The target is a SUKH-3 domain-containing protein from an unclassified Streptomyces.

Target sequence, possibly one domain of the protein: MTGPWRRSREWVDARFTEGGWYPGRDIGEAALARLAGPMTAAYREDGRYGMELFPAAAAFLREHAEVALRLGARPSDRLVFSPHLVHRSAAAAAAELARGLGRRVFTIGYDADEGAVFYIDEDGRFFYEFWEELHFVGGDKYEAFGGPVFGGPDAEDFYTAAPAPR

Starting nanobody (VHH), numbered sequentially along the chain: QVQLVESGGGLVQPGGSLRLSCAASGFIPKIIYMGWYRQAPGKQRELVARFSSRGDTKYADSVKGRFTISGDNAKNTVYLQMNSLKPEDTAVYYCNAKIFDESSPVVFQDYWGQGTQVTVSS

Predicted structure:
Amino acid sequence: MTGPWRRSREWVDARFTEGGWYPGRDIGEAALARLAGPMTAAYREDGRYGMELFPAAAAFLREHAEVALRLGARPSDRLVFSPHLVHRSAAAAAAELARGLGRRVFTIGYDADEGAVFYIDEDGRFFYEFWEELHFVGGDKYEAFGGPVFGGPDAEDFYTAAPAPR
Amino acid sequence: QVQLVESGGGLVQPGGSLRLSCAASGFIPKIIYMGWYRQAPGKQRELVARFSSRGDTKYADSVKGRFTISGDNAKNTVYLQMNSLKPEDTAVYYCNAKIFDESSPVVFQDYWGQGTQVTVSS
Repeated sequence: MTGPWRRSREWVDARFTEGGWYPGRDIGEAALARLAGPMTAAYREDGRYGMELFPAAAAFLREHAEVALRLGARPSDRLVFSPHLVHRSAAAAAAELARGLGRRVFTIGYDADEGAVFYIDEDGRFFYEFWEELHFVGGDKYEAFGGPVFGGPDAEDFYTAAPAPR
Repeated sequence: QVQLVESGGGLVQPGGSLRLSCAASGFIPKIIYMGWYRQAPGKQRELVARFSSRGDTKYADSVKGRFTISGDNAKNTVYLQMNSLKPEDTAVYYCNAKIFDESSPVVFQDYWGQGTQVTVSS
């Protein structure tokens, strides 16, 4: 979804930079395993969705893990890409999303203010679980975090069903 | 540990009103949201309403226009005003809170009350 308030790539990069990101960032394999491992363990413990780290999720987390985006004026308005801190309660939503999409998904972070959970699928598409409602956020990093969901005033207008797999 | 204490349930005639309260007590880190779920006999537990620490609200379609959730963040309390009650609203109503605690190894934790019975019958 592209609206009249879609932000530039530079705007998105600035938001990520403020949160600790920089071009070419790579936390390395050991750190990636430490951050993703608890989430894969949570999927397995839940029993409905055993998921290992797939390439799109690995690539995103290597570059963006532990980045915290500040998209509002208040200190509590932040999105955090720390999957190792999100409870396995996200595992049920991941299973449902994967089933509906016909694609694998991986938990990549959370919204510290709203308590929502973020996912990436194997095609690099971004999703947002909120109160058992699954919402497509964007087809890549810039569409997701610079689009109408996070780059505009009408976040509520983006509550739609997940798109069909490509 | 956070404890959730519900009150306000009871028996009411169709068309009547009830007001539920849920207070969080104990050592309370940041509350992200509080809300109400309900479970009727033989049915799955379902969301009724949510009130976020920012003042945002969400409602199940089946209760929109009849139920109002509100909260007092200073008291860690959420209220559910239920008007125009129908027999299909009969259920156990559970308070839920999602807590954010950066000092915990897992930053989100869900807490649930014991439930309060709401019965709507003539």

All structures and outcomes here are computational predictions, with no experimental confirmation.

Round 1 tests p.Ile32Ala in CDR1. Its predicted status is affinity greatly improved over the starting design. The binder's Ile32 only grazes target Glu114 and Gly115, whereas Ala32 rests against Glu114. The pose shifts: binder Lys30 settles against target Asp113, Tyr33 reaches target Phe130, and Ser52 hydrogen-bonds to Glu114. Removing a branched side chain probably lets the binder seat more closely. This variant becomes the running best.

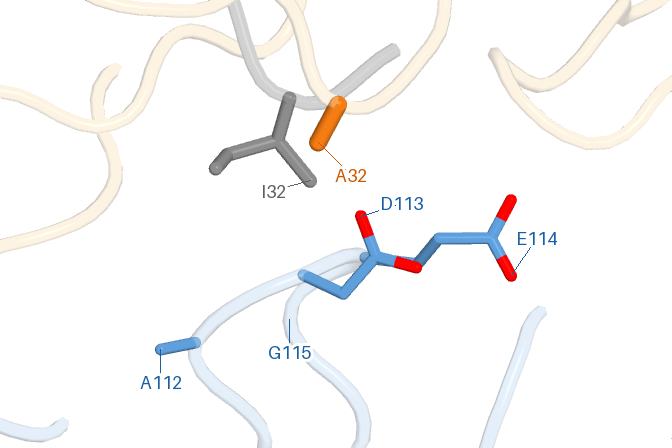
The p.Ile32Ala site, with the old side chain in gray, the new one in orange, and target Ala112, Asp113, Glu114 and Gly115 in blue. Only one of the repeated predictions is pictured each time, with dashes for its possible hydrogen bonds; only those that persist from model to model count as bonds in the text.

Round 2 tests p.Asp56Asn in CDR2. Against the target, this form is predicted to perform better than the running best. The binder's Asp56 lies against target Trp131 but holds its negative charge close to target Glu114. Asparagine is similar in size and keeps the Trp131 contact without the charge, so relief of repulsion is the likely explanation. The mutation is carried forward.

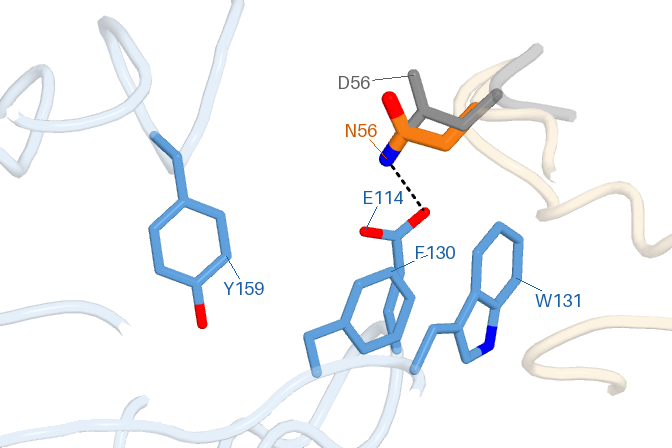
The p.Asp56Asn site with target Glu114, Phe130, Trp131 and Tyr159.

Round 3 tests p.Tyr33Asn in CDR1. The likely effect is that binding gets weaker. The binder's Tyr33 lies against target Phe130 and Trp131. Asn33 keeps Trp131 and hydrogen-bonds to the backbone of target Glu114, but loses Phe130. Binder Ala32 and Asn56 also lose their packing, despite new contacts from Lys58 and Val106. A small amide seems a poor replacement for a ring on this aromatic surface, and Tyr33 stays.

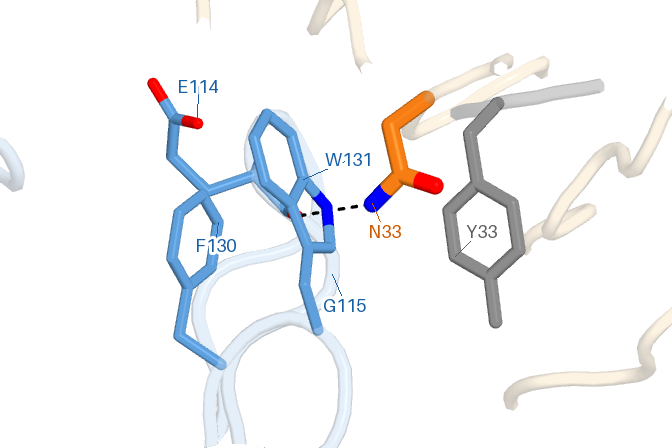
The p.Tyr33Asn site with target Glu114, Gly115, Phe130 and Trp131.

Round 4 tests p.Tyr33Arg. Predicted binding strength for this variant seems far lower than for the running best. Like tyrosine, Arg33 touches target Phe130 and Trp131, so its own contacts do not explain the drop. Binder Lys58 does give up its bonds to the Trp131 backbone and target Glu132, pairing with Glu133 instead. A flexible, charged chain may fit here less well than a flat ring, and the mutation is dropped.

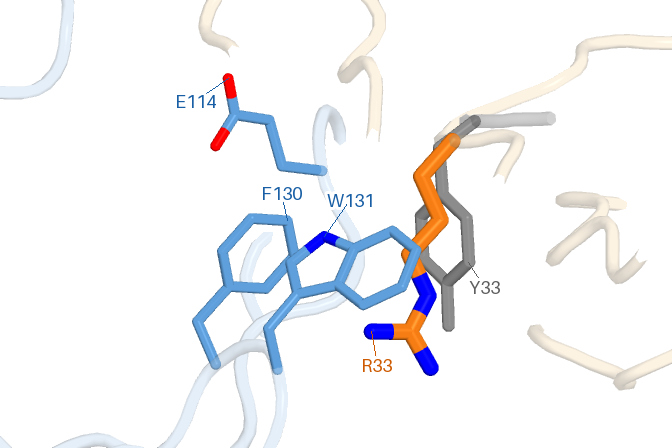
The p.Tyr33Arg site with target Glu114, Phe130 and Trp131.

Round 5 tests p.Arg50Tyr + p.Asn56Arg + p.Thr57Leu in CDR2. In the prediction, the combination appears to be neutral. Binder position 50 keeps its contact with target Trp131 but loses a salt bridge to target Glu132, as does Lys58. Arg56 gains a salt bridge to target Glu114 and extends from Trp131 to Phe130 and Tyr159. Position 57 only brushes Trp131 with either side chain. Gains and losses may cancel, and the running best is unchanged.

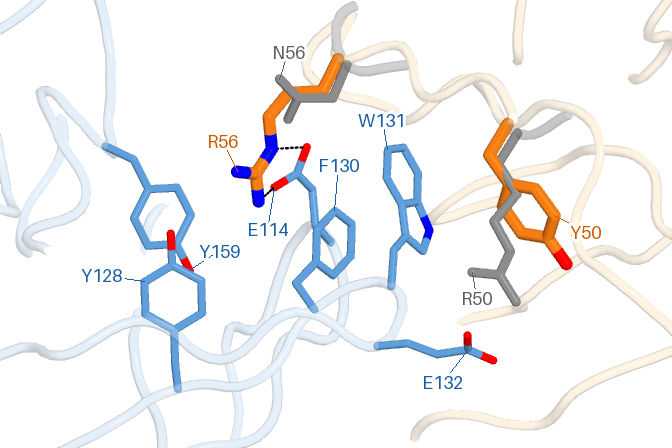
The p.Asn56Arg and p.Arg50Tyr sites with target Glu114, Tyr128, Phe130, Trp131, Glu132 and Tyr159.

Round 6 tests p.Asn56Leu + p.Lys58His in CDR2 together with p.Val106Ile in CDR3. For this variant, we'd expect binding to be much weaker than the running best's. No reliable pose emerges, so only the old contacts are known. Binder Asn56 and Lys58 lie against target Trp131, Lys58 also bonds to its backbone and to Glu132, and Val106 touches target His87. A shorter, mostly neutral histidine could forfeit the lysine's bonds, but the mutations cannot be separated. None is kept.

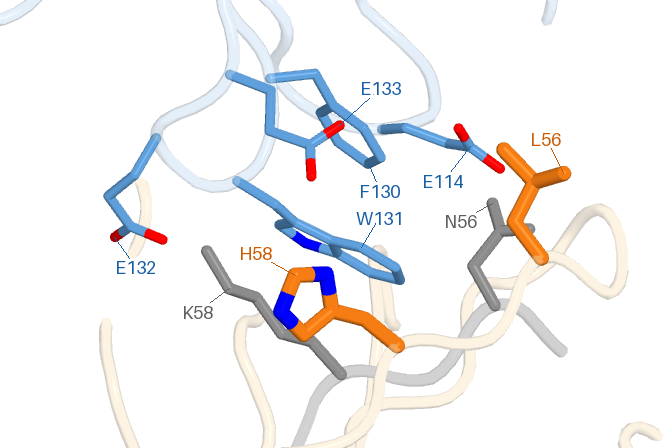
The p.Asn56Leu and p.Lys58His sites with target Glu114, Phe130, Trp131, Glu132 and Glu133.

Round 7 tests p.Tyr33Trp + p.Asn56Ser + p.Val107Thr, spanning all the CDRs. Its predicted status is affinity diminished versus the running best. Binder Trp33 and Ser56 keep their predecessors' aromatic partners. In CDR3, Val107 sits against target Leu85 and Tyr110 and makes a backbone hydrogen bond with Leu85, whereas Thr107 only skims Leu85, Val86 and His87. Binder Phe108 also leaves Tyr110. A polar hydroxyl in this hydrophobic patch is a plausible cause, though it is not tested alone. The set is dropped.

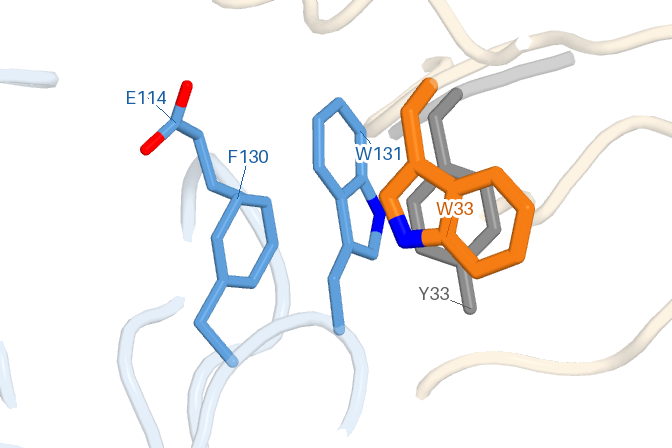
The p.Tyr33Trp site with target Glu114, Phe130 and Trp131.

Round 8 tests p.Thr57Val in CDR2. Against the target, this form is predicted to perform on a par with the running best. Threonine and valine have similar shapes, and each makes only glancing contact with target Trp131. Exchanging a hydroxyl for a methyl probably matters little at the edge of the interface. Thr57 remains.

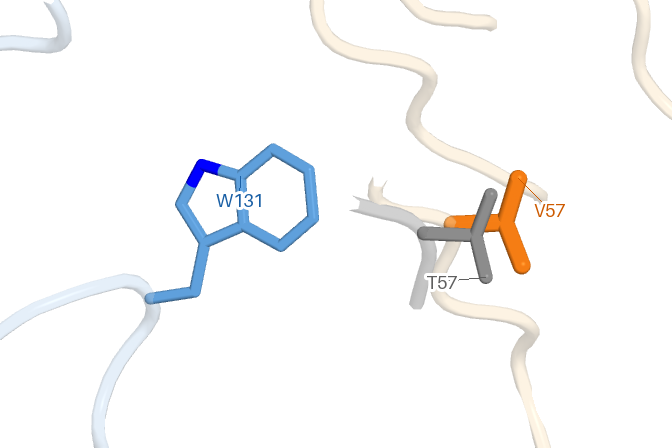
The p.Thr57Val site with target Trp131.

Round 9 tests p.Arg54Asp in CDR2. The likely effect is that binding gets much weaker. The binder's Arg54 forms salt bridges with target Asp77 and Asp113 and lies along Asp113 and Glu114, although target Arg74 is also close. The variant has no dependable pose. Aspartate presumably removes both the reach and the positive charge that suit this acidic patch, while adding repulsion. Arg54 stays.

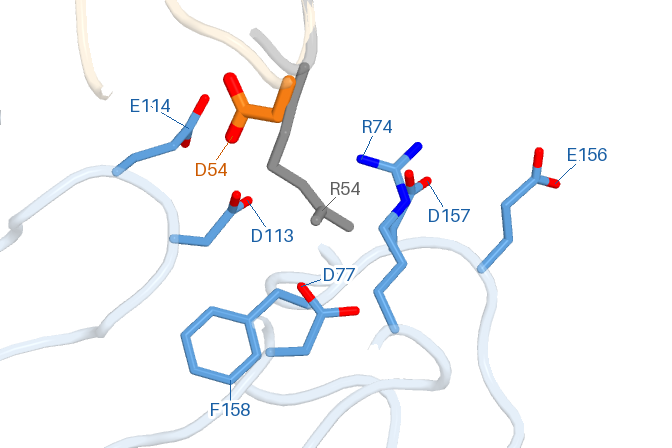
The p.Arg54Asp variant laid onto the earlier design's pose, with target Arg74, Asp77, Asp113, Glu114, Glu156, Asp157 and Phe158.

Round 10 tests p.Pro105Phe in CDR3. Predicted binding strength for this variant seems far lower than for the running best. The binder's Pro105 lightly touches target His84 and Leu85, and Phe105 makes fuller contact with Leu85. Elsewhere, binder Ser53 gains a hydrogen bond to target Asp113, but Lys30 loses its bond to the Asp113 backbone, Asn56 leaves target Trp131, and Phe108 leaves target Ala112. Proline's rigidity may hold CDR3 in a useful shape, or the larger ring may displace the binder. Pro105 is retained.

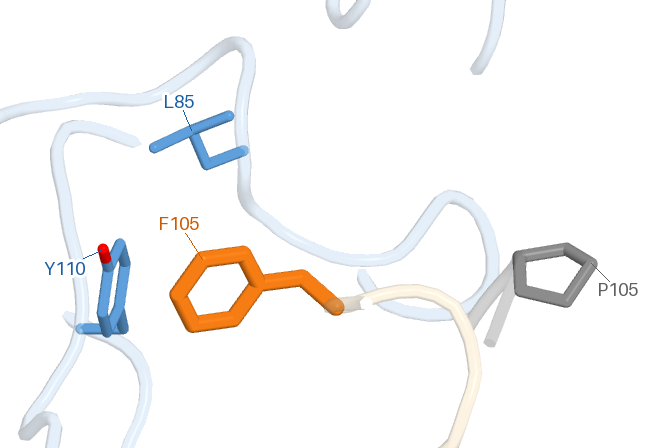
The p.Pro105Phe site, with the old binder laid onto the new pose, beside target Leu85 and Tyr110.

Round 11 tests p.Ser53Ala + p.Arg54Phe in CDR2 together with p.Val106Thr in CDR3. In the prediction, the combination appears to compromise binding severely, and it yields no trustworthy pose. In the running best, binder Ser53 only brushes target Asp113 and Glu114, Val106 touches target His87, and Arg54 pairs with target Asp77 and Asp113. Phenylalanine cannot make salt bridges, so round 9 makes position 54 the main suspect, without clearing the others. All are dropped.

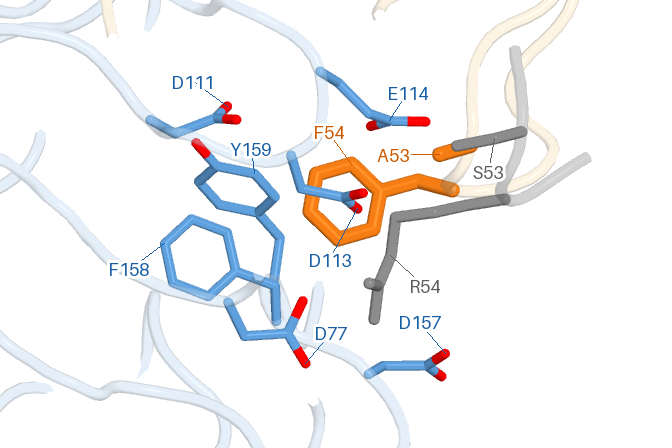
The p.Arg54Phe and p.Ser53Ala sites laid onto the earlier design's pose, with target Asp77, Asp111, Asp113, Glu114, Asp157, Phe158 and Tyr159.

Round 12 tests p.Lys98Arg + p.Phe100Leu + p.Val107Leu in CDR3. For this variant, we'd expect binding to be stronger than the running best's. Binder Lys98 has no stable partner, while Arg98 just reaches target His87. Leu100 keeps the phenylalanine's contacts with target Tyr110 and Ala112. Leu107 preserves the backbone bond to target Leu85 and the Tyr110 contact, trading packing against Leu85 for His84 and Val86. Binder Arg54 adds salt bridges to target Asp111 and Glu114, although Tyr33 and Phe108 lose some packing. The leucines may fit this surface better, but no single mutation can take the credit. All three are carried forward.

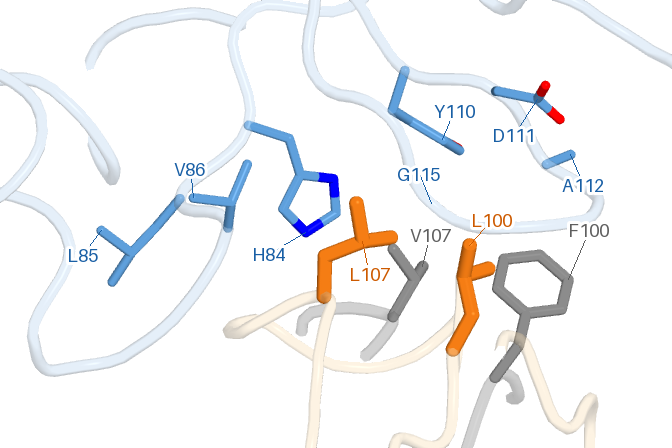
The p.Val107Leu and p.Phe100Leu sites with target His84, Leu85, Val86, Tyr110, Asp111, Ala112 and Gly115.

Round 13 tests p.Ser104Gly in CDR3. Its predicted status is affinity retained from the running best. The binder's Ser104 hydrogen-bonds through its backbone to target His84, whereas Gly104 merely grazes target Leu85. Other contacts trade off, with binder Tyr33 regaining target Phe130 and Leu100 leaving target Tyr110. The serine seems dispensable, but with nothing gained it stays.

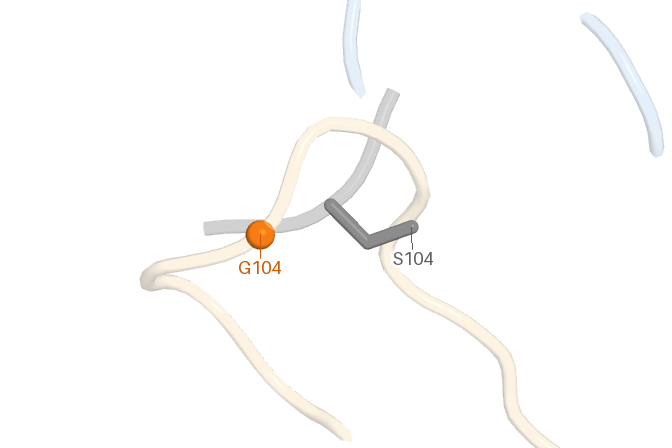
The p.Ser104Gly site, with no target residue close enough to be drawn.

Round 14 tests p.Arg98Asn in CDR3. Against the target, this form is predicted to perform worse than the running best. The binder's Arg98 has only slight contact with target His87, and Asn98 has no stable contact at all. The larger changes lie further along the loop, where binder Leu107 and Phe108 lose their backbone hydrogen bonds to target Leu85 and Val86, and Val106 leaves His87. The long, basic side chain may support the loop's shape indirectly, and it is kept.

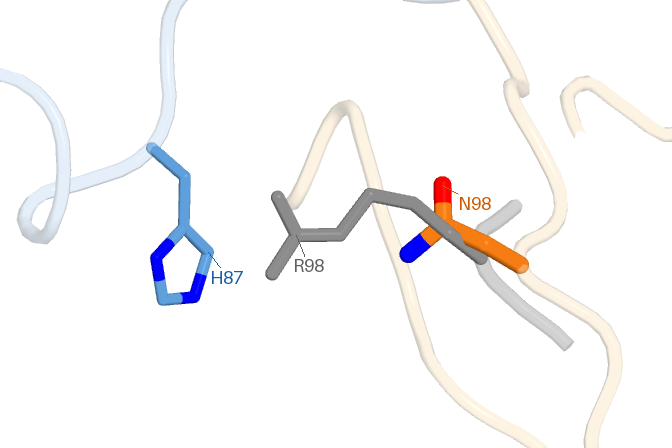
The p.Arg98Asn site with target His87.

Round 15 tests p.Arg54Met in CDR2. The likely effect is that binding gets much weaker. The binder's Arg54 now pairs with target Asp77, Asp111, Asp113 and Glu114, and the methionine variant finds no convincing pose. Methionine is long and flexible but uncharged. Together with the aspartate and phenylalanine variants, this suggests that the patch needs a positive charge and that bulk alone is insufficient. Arg54 stays.

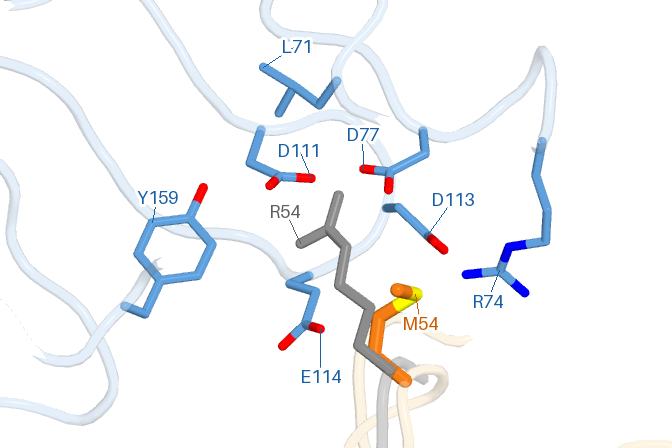
The p.Arg54Met site with target Leu71, Arg74, Asp77, Asp111, Asp113, Glu114 and Tyr159.

Round 16 tests p.Val106Glu in CDR3. Predicted binding strength for this variant seems level with the running best. The binder's Val106 rests against target His87 and Arg88, while Glu106 hydrogen-bonds to His87 and forms a salt bridge with Arg88. However, binder Phe108 loses its backbone bond to target Val86, and Leu100 exchanges target Tyr110 for Gly115. These changes, or the cost of stripping water from a charge, may offset the new bonds. The mutation is not kept.

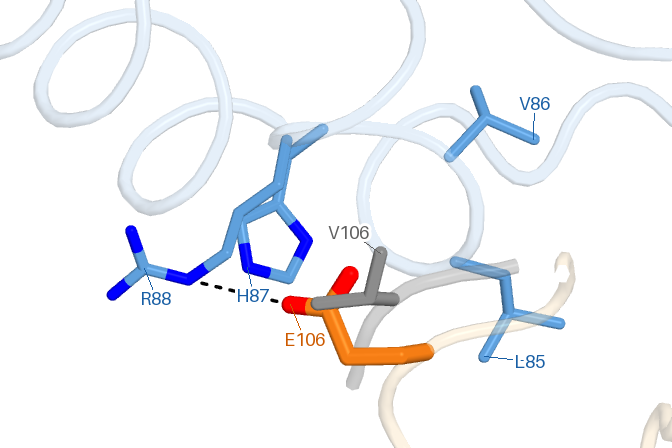
The p.Val106Glu site with target Leu85, Val86, His87 and Arg88.

The best design overall comes from round 12 and carries p.Ile32Ala + p.Asp56Asn + p.Lys98Arg + p.Phe100Leu + p.Val107Leu. It is predicted to bind far better than the starting nanobody, and its interface is modelled with confidence.

Final sequence: QVQLVESGGGLVQPGGSLRLSCAASGFIPKIAYMGWYRQAPGKQRELVARFSSRGNTKYADSVKGRFTISGDNAKNTVYLQMNSLKPEDTAVYYCNARILDESSPVLFQDYWGQGTQVTVSS

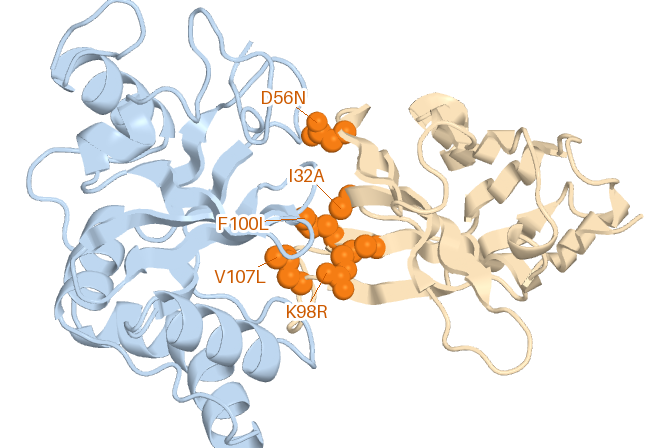
The whole final complex, with the target in pale blue, the binder in pale orange, and side chains that differ from the start as orange spheres.

The predictions favor a binder that meets the target's acidic patch of Asp77, Asp111, Asp113 and Glu114 with positive and polar groups. Binder Arg54 is central, supported by Lys30, Ser52 and Ser53, with a small alanine at 32 and a neutral asparagine at 56. Around target Trp131 and Glu132, they favor keeping binder Tyr33 and the basic Arg50 and Lys58, though the latter two are only changed in combinations.

In CDR3, they favor hydrophobic side chains at 100, 107 and 108 against the target surface formed by Val86, Tyr110, Ala112 and Val117, with backbone hydrogen bonds to Leu85 and Val86. Binder Glu102 pairs with target Arg78, and Pro105 and Arg98 seem to support the loop. Binder positions 57, 104 and 106 tolerate some change without predicted benefit. The things to avoid are losing the positive charge at 54, an acid at 56, a bulky branched residue at 32, replacing Tyr33 or Pro105, shortening Arg98 to asparagine, and possibly a polar side chain at 107.